The binder covers a β-sheet face and the adjoining loops of the Gnk2-homologous domain of Arabidopsis thaliana cysteine-rich receptor-like protein kinase 29. Aromatic and aliphatic side chains lie on the strands, with several charged residues at the border.

Target sequence: FDPDFNCVDRGNFTANSTFAGNLNRLVSSLSSLKSQAYGFYNLSSGDSSGERAYAIGLCRREVKRDDCVSCIQTAARNLTKQCPLTKQAVVWYTHCMFRYSNRTI

Starting design, a helical minibinder of 82 residues: QSLEELLKMFDLEYLEGYVSYILNNKITVEELEKKIIKNPYFPSDKASKKNKRIQKVWAEDERLNLRVVKKLMEEREKEKNQ

Here is the predicted structure of the unmutated complex.
């Protein structure tokens, strides 16, 4: 199964923008994800200024908690590499998906 | 299918993640469905034929998950009203 990436054509951000920082912090925060109920994750980083990064992570129901967290972490890193500087993007793996946006999800 | 039979297919902790999110954010199951699968990125019109089939399976699976979540929340509301 090949991952299915969608770099959504809703514009780009600049590498030194506040959004870029917020997105990087969001993706980095996934290393701490184990404390949440598994399966569905709703995340954000940044203040309420409109430069926030928002994300959803989702695992298929047959996936164990540690495998779910690992899948989402991998998906997020690969998504930002595959869709560089993209305001909205999503990837589907066999066992998980990850989606981020500059707008509320 | 009865709720009891459907719940045999699911880990309750998995379903509670959806329930908790819905209650904490004061949204409906239908609004959550839009966030996950009924949006312009799912399924992707630009995806390969293989990937479109995979996305369709994802969508069907999540619709089942959310249907079970909705039934679970409805039963809990009925019990609360007794």
């Amino acid at each position: 199964f090949d991952p299915d990436f969608n770099c959504v054509d809703r514009g780009n951000f600049t590498a030194n923008s506040t959004f870029a920082g917020n997105l990087n912090r969001l993706v980095s925060s996934l290393s701490s994800l184990k404390s949440q109920a598994y399966g569905f994750y709703n995340l954000s980083s940044g203040d309420s200024s409109g430069e926030r990064a928002y994300a959803i992570g989702l695992c298929r129901r047959e996936v164990k908690r540690d495998d779910c967290v690992s899948c989402i972490q991998t998906a997020a890193r690969n998504l930002t590499k595959q869709c560089p500087l993209t305001k909205q993007a999503v990837v589907w793996y066999t066992h998980c998906m990850f989606r981020y946006s500059n707008r509320t999800i | 299918q009865s709720l009891e039979e459907l719940l045999k297919m699911f880990d309750l902790e998995y379903l509670e993640g959806y329930v908790s999110y819905i209650l904490n954010n004061k949204i409906t199951v239908e609004e959550l469905e839009k966030k996950i699968i009924k949006n312009p990125y799912f399924p992707s019109d630009k995806a390969s034929k293989k990937n479109k089939r995979i996305q369709k399976v994802w969508a069907e699976d999540e619709r089942l998950n959310l249907r079970v979540v909705k039934k679970l929340m409805e039963e809990r509301e009925k019990e609360k009203n007794q």

All structures and binding outcomes here are computed, not measured. Each mutant is made from and compared with the baseline, the best design up to that point.

## Mutant 1: Y41Q

Binder Y41, in a loop, rests on target V8 and hydrogen-bonds to target Q88. Y41Q makes predicted binding no different, and the baseline stands. Glutamine keeps the Q88 bond and adds one to target R99, while binder F42 settles against target V90, M97 and R99, perhaps offsetting the lost ring.

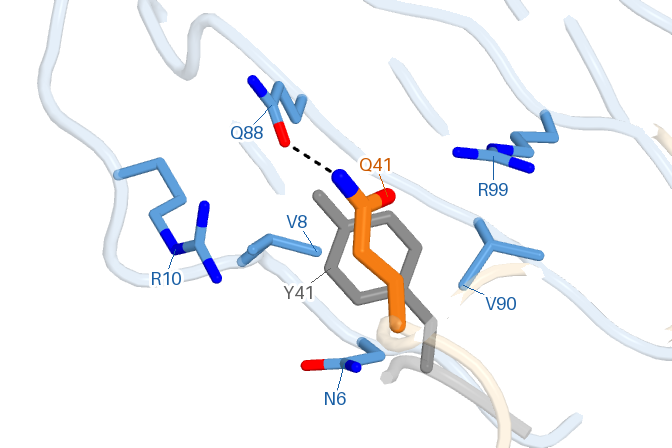
Y41Q near target V8, Q88 and R99, with the old side chain gray, the new one orange and target residues blue. These views use one predicted model apiece and draw its polar contacts as dashes; a bond that most other predictions lack is treated as absent in the text.

## Mutant 2: D11W

Binder D11, also in a loop, only grazes target Y38. D11W is a predicted loss for binding and is dropped. The tryptophan cannot be placed reliably, so no contacts explain the result.

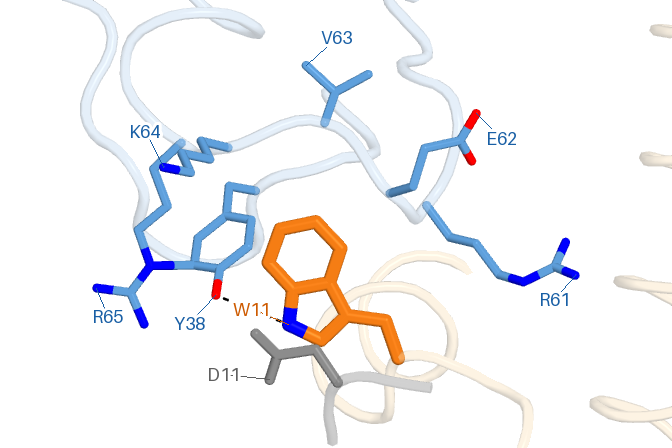
D11W near target Y38, R61, K64 and R65.

## Mutant 3: N51T and V57E

In binder helix 4, N51 lies against target D4, and V57 brushes target R60. With N51T and V57E, modelled affinity rises, and both swaps enter the baseline. T51 hydrogen-bonds to target D4 through side chain and backbone, replacing a bond from binder Q55, while E57 still only brushes R60. Better polar pairing with D4 may account for the gain, but neither swap is tested alone.

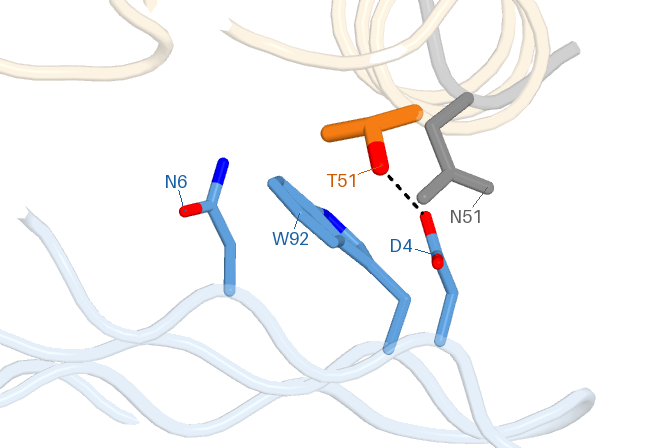
N51T near target D4, N6 and W92, with the old binder laid onto the new pose.

## Mutant 4: E62F

Binder E62, in helix 4, lies against the target strand residue L58. The E62F mutant is predicted to bind better than the baseline and replaces it. Phenylalanine meets the same leucine, and binder Y14 gains a hydrogen bond to the backbone of target R61. A nonpolar ring probably suits this hydrophobic patch better than a carboxylate, which is costly to remove from water.

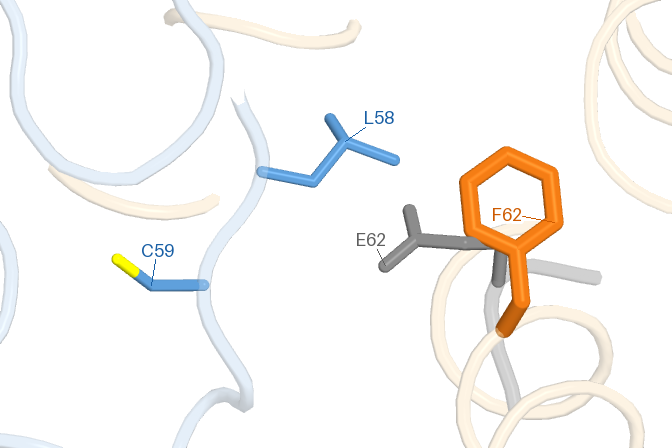
Binder swap E62F near target L58 and C59.

## Mutant 5: Y21M

Binder Y21, in helix 2, contacts target F40, N42 and I56 and hydrogen-bonds to the backbone of target I105. With Y21M in place, expected binding is about the same, and the swap is not kept. Methionine retains only the F40 and N42 contacts. The pose shifts, and binder E16 takes over from E13 in a salt bridge with target R65. A flexible hydrophobic side chain appears adequate here.

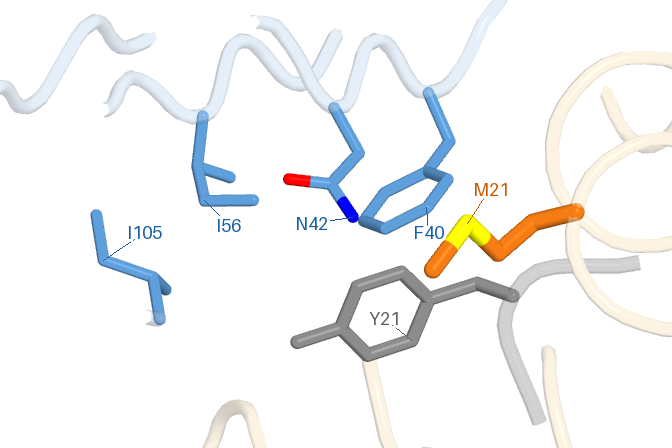
Y21M near target F40, N42, I56 and I105.

## Mutant 6: Y14R

Binder Y14, in helix 2, nestles among target loop residues Y38, G39, R60 and R61 and hydrogen-bonds to the target backbone at C59 and R61. Introducing Y14R sharply decreases predicted affinity, so tyrosine stays. Arginine bonds to the backbone of R60 and R61 but not C59, and binder D61 loses its salt bridge with target R60. The likely costs are the missing ring and a positive charge beside two target arginines.

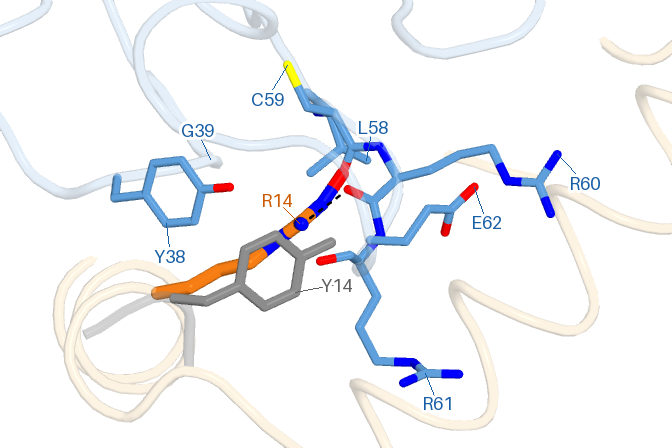
Y14R near target Y38, G39, C59, R60 and R61.

## Mutant 7: I36V

Binder I36, in helix 3, sits on target strand residues I56 and L58. I36V makes computed binding weaker and is discarded. Valine, one carbon smaller, scarcely reaches target F40, I56 and L58, suggesting that it underfills this hydrophobic site.

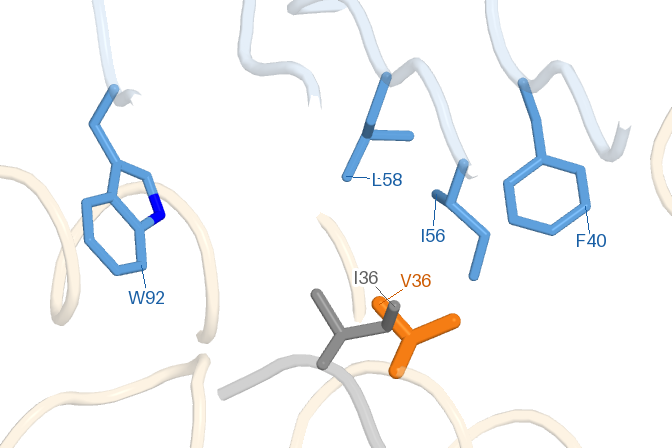
I36V near target F40, I56 and L58.

## Mutant 8: Y14Q

Binder Y14 spans the target loops that carry Y38 and R61. Y14Q is a large predicted loss for binding, and the baseline is unchanged. Glutamine keeps the contact with target G39 and the bond to the C59 backbone, but gives up Y38, R60 and R61. That hydrogen bond apparently cannot make up for the broad packing of the ring.

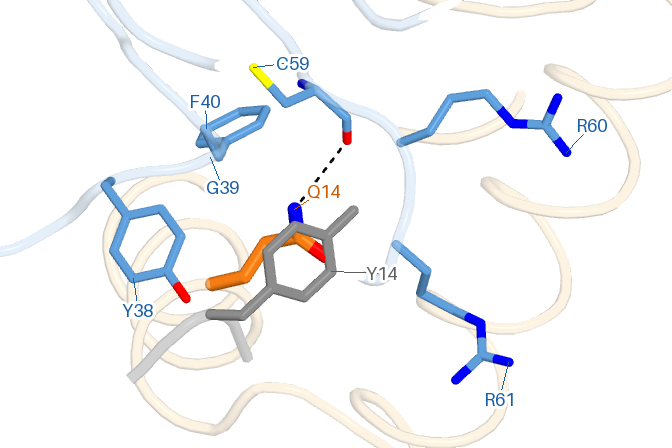
Y14Q near target Y38, G39, C59, R60 and R61.

## Mutant 9: D61S

Binder D61, in helix 4, forms salt bridges with target R60 and R61 but also lies near the like charge of target E62. After the D61S swap, modelled affinity holds steady, and aspartate is retained. Serine makes only faint contact with R60. Relief of the repulsion may balance the lost salt bridges.

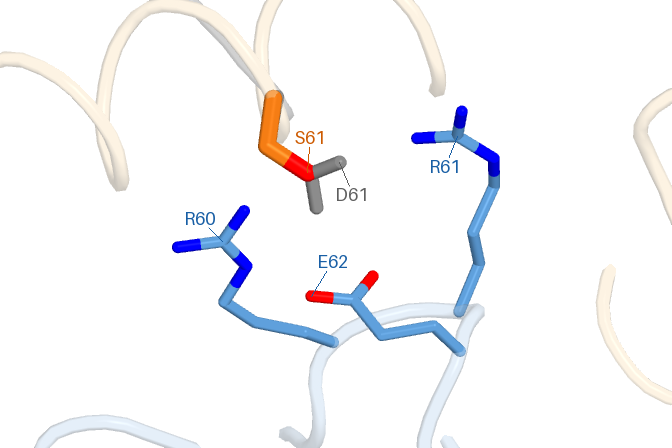
D61S near target R60, R61 and E62.

## Mutant 10: Y21F and L64F

Binder Y21 touches target F40, N42, I56 and I105, while L64, in helix 4, skims target R61. The Y21F and L64F mutant is predicted to be on par with the baseline and is not adopted. F21 keeps the F40 and N42 contacts without the I105 bond, and F64 leans on R61. Together with Y21M, this suggests that the tyrosine hydroxyl is dispensable, although the paired swaps could mask each other.

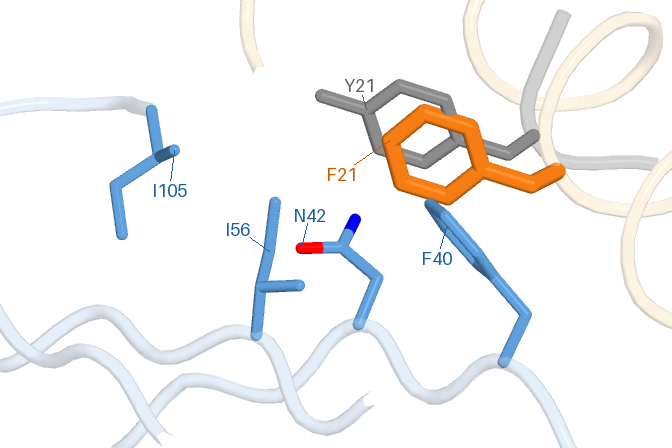
Y21F near target F40, N42, I56 and I105.

## Mutant 11: D61F

Binder D61 pairs with target R60 and R61. With D61F in place, the binder is expected to bind worse, and the swap is dropped. The ring contacts target L58, C59, R60 and R61, but the salt bridges vanish, as do binder Y14's bond to the R61 backbone and binder F42's contact with target W92. Since serine is tolerated, disruptive bulk is a likelier cause than lost charge alone.

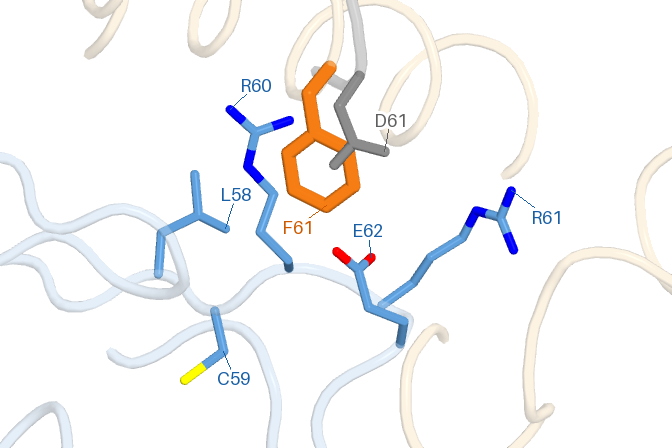
D61F near target L58, C59, R60 and R61.

## Mutant 12: I36V and L64V

Binder I36 rests on target I56 and L58, and binder L64 just reaches target R61. Introducing I36V and L64V decreases predicted affinity, and neither is kept. V36 lies against target F40 instead, while V64 remains marginal. I36V is unfavorable alone, so lost packing at that position could suffice as an explanation.

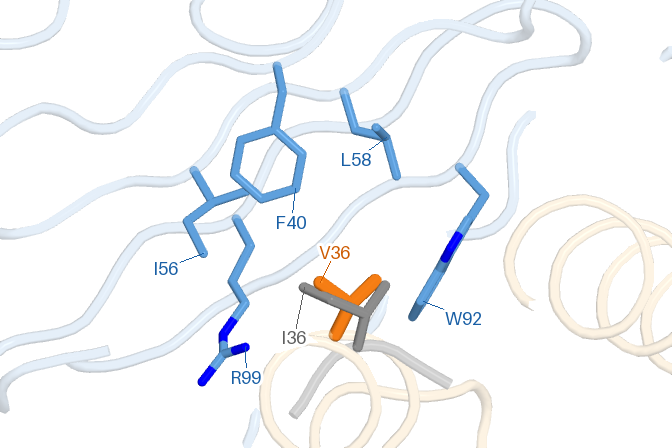
I36V near target F40, I56, L58 and W92.

## Mutant 13: L64E

Binder L64 sits at the interface edge, in light contact with target R61. L64E makes modelled binding weaker, so leucine stays. Glutamate lies against R61 without forming a salt bridge. Binder F10 loses contact with that arginine, and binder Y14 with target G39, so disturbed packing nearby may outweigh any attraction between the charges.

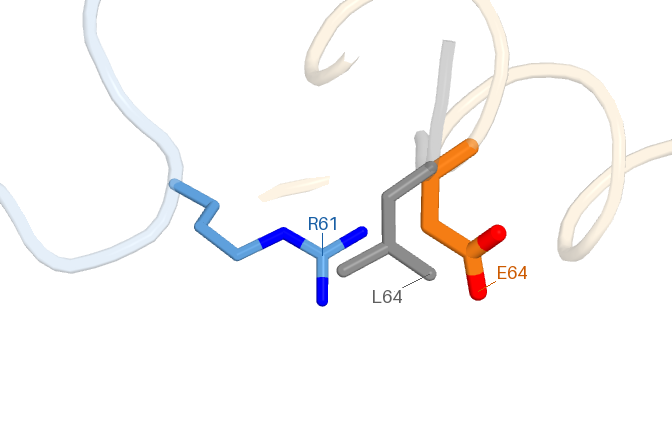
L64E near target R61.

## Mutant 14: L32V

Binder L32, in helix 3, touches target F40. L32V is predicted to be binding-neutral and is not carried forward. Valine has no persistent target contact, while binder S48 gains hydrogen bonds to target D4. The leucine contact seems either minor or compensated.

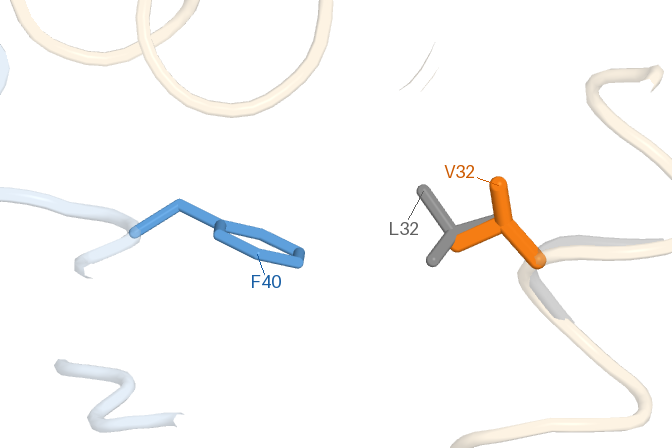
L32V near target F40.

## Mutant 15: P40I

Binder P40, in helix 3, makes only glancing contact with target N6. Through P40I, predicted affinity rises greatly, and this mutant becomes the baseline. Isoleucine packs against target L58 and W92. The pose shifts, adding a salt bridge from binder D11 to target K64 and hydrogen bonds from binder Y18 and Y21 to the target's G39 backbone and N42, respectively. Covering more of the hydrophobic sheet probably drives the gain, and removing proline may also free the backbone to adjust.

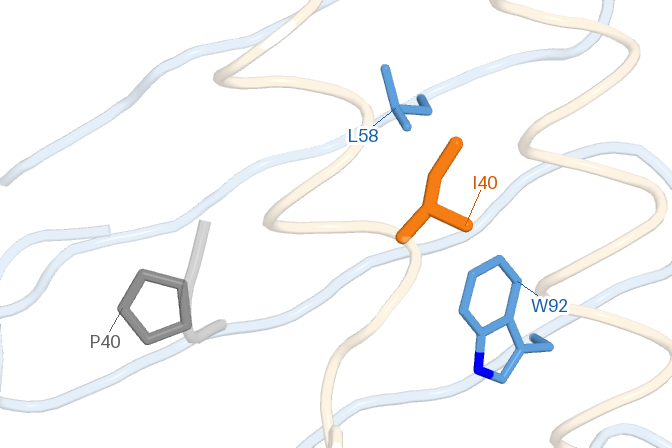
P40I near target L58 and W92, with the old binder laid onto the new pose.

## Mutant 16: Y14H

Binder Y14 still contacts target Y38, G39, R60 and R61 and bonds to the target backbone at C59. The Y14H mutant is predicted to bind far worse than the baseline and is rejected. Histidine keeps Y38 and R61, bonding to the latter's backbone, but loses G39, R60 and C59. The smaller ring seems unable to match tyrosine's combination of packing and reach.

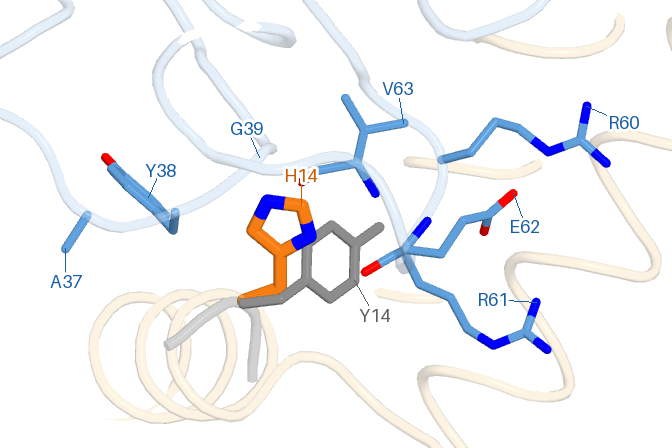
Y14H near target Y38, G39, R60 and R61.

## The best design and what the target wants

The best design carries N51T, V57E, E62F and P40I and is predicted to bind far better than the start.

Final sequence: QSLEELLKMFDLEYLEGYVSYILNNKITVEELEKKIIKNIYFPSDKASKKTKRIQKEWAEDFRLNLRVVKKLMEEREKEKNQ

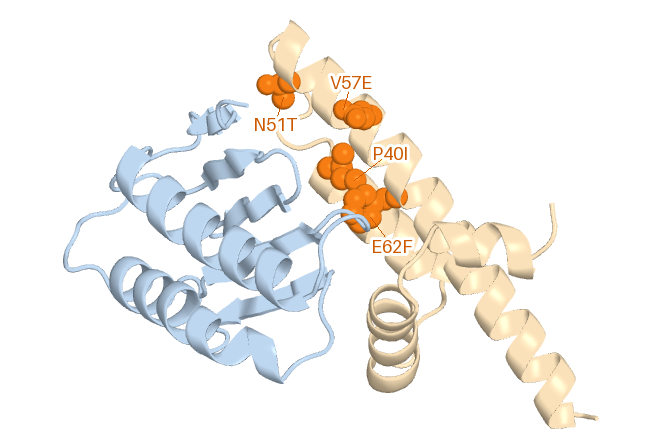
The final complex, with the target pale blue, the binder pale orange and side chains that differ from the start as orange spheres.

The predictions favor hydrophobic cover for the target sheet around F40, L58 and W92: isoleucine at binder positions 36 and 40 and phenylalanine at 62, alongside the broadly contacting but untested W58. They strongly favor tyrosine at binder position 14, where it packs between the target loops and reaches the backbone of C59. At the polar border, binder T51 and E57, favored as a pair, meet target D4 and R60 in the final model.

Binder positions 21, 32 and 41 tolerate the swaps tried, and 61 accepts aspartate or serine. The predictions argue against replacing Y14, shortening I36, returning to proline at 40, or placing tryptophan at 11, phenylalanine at 61 or glutamate at 62 or 64.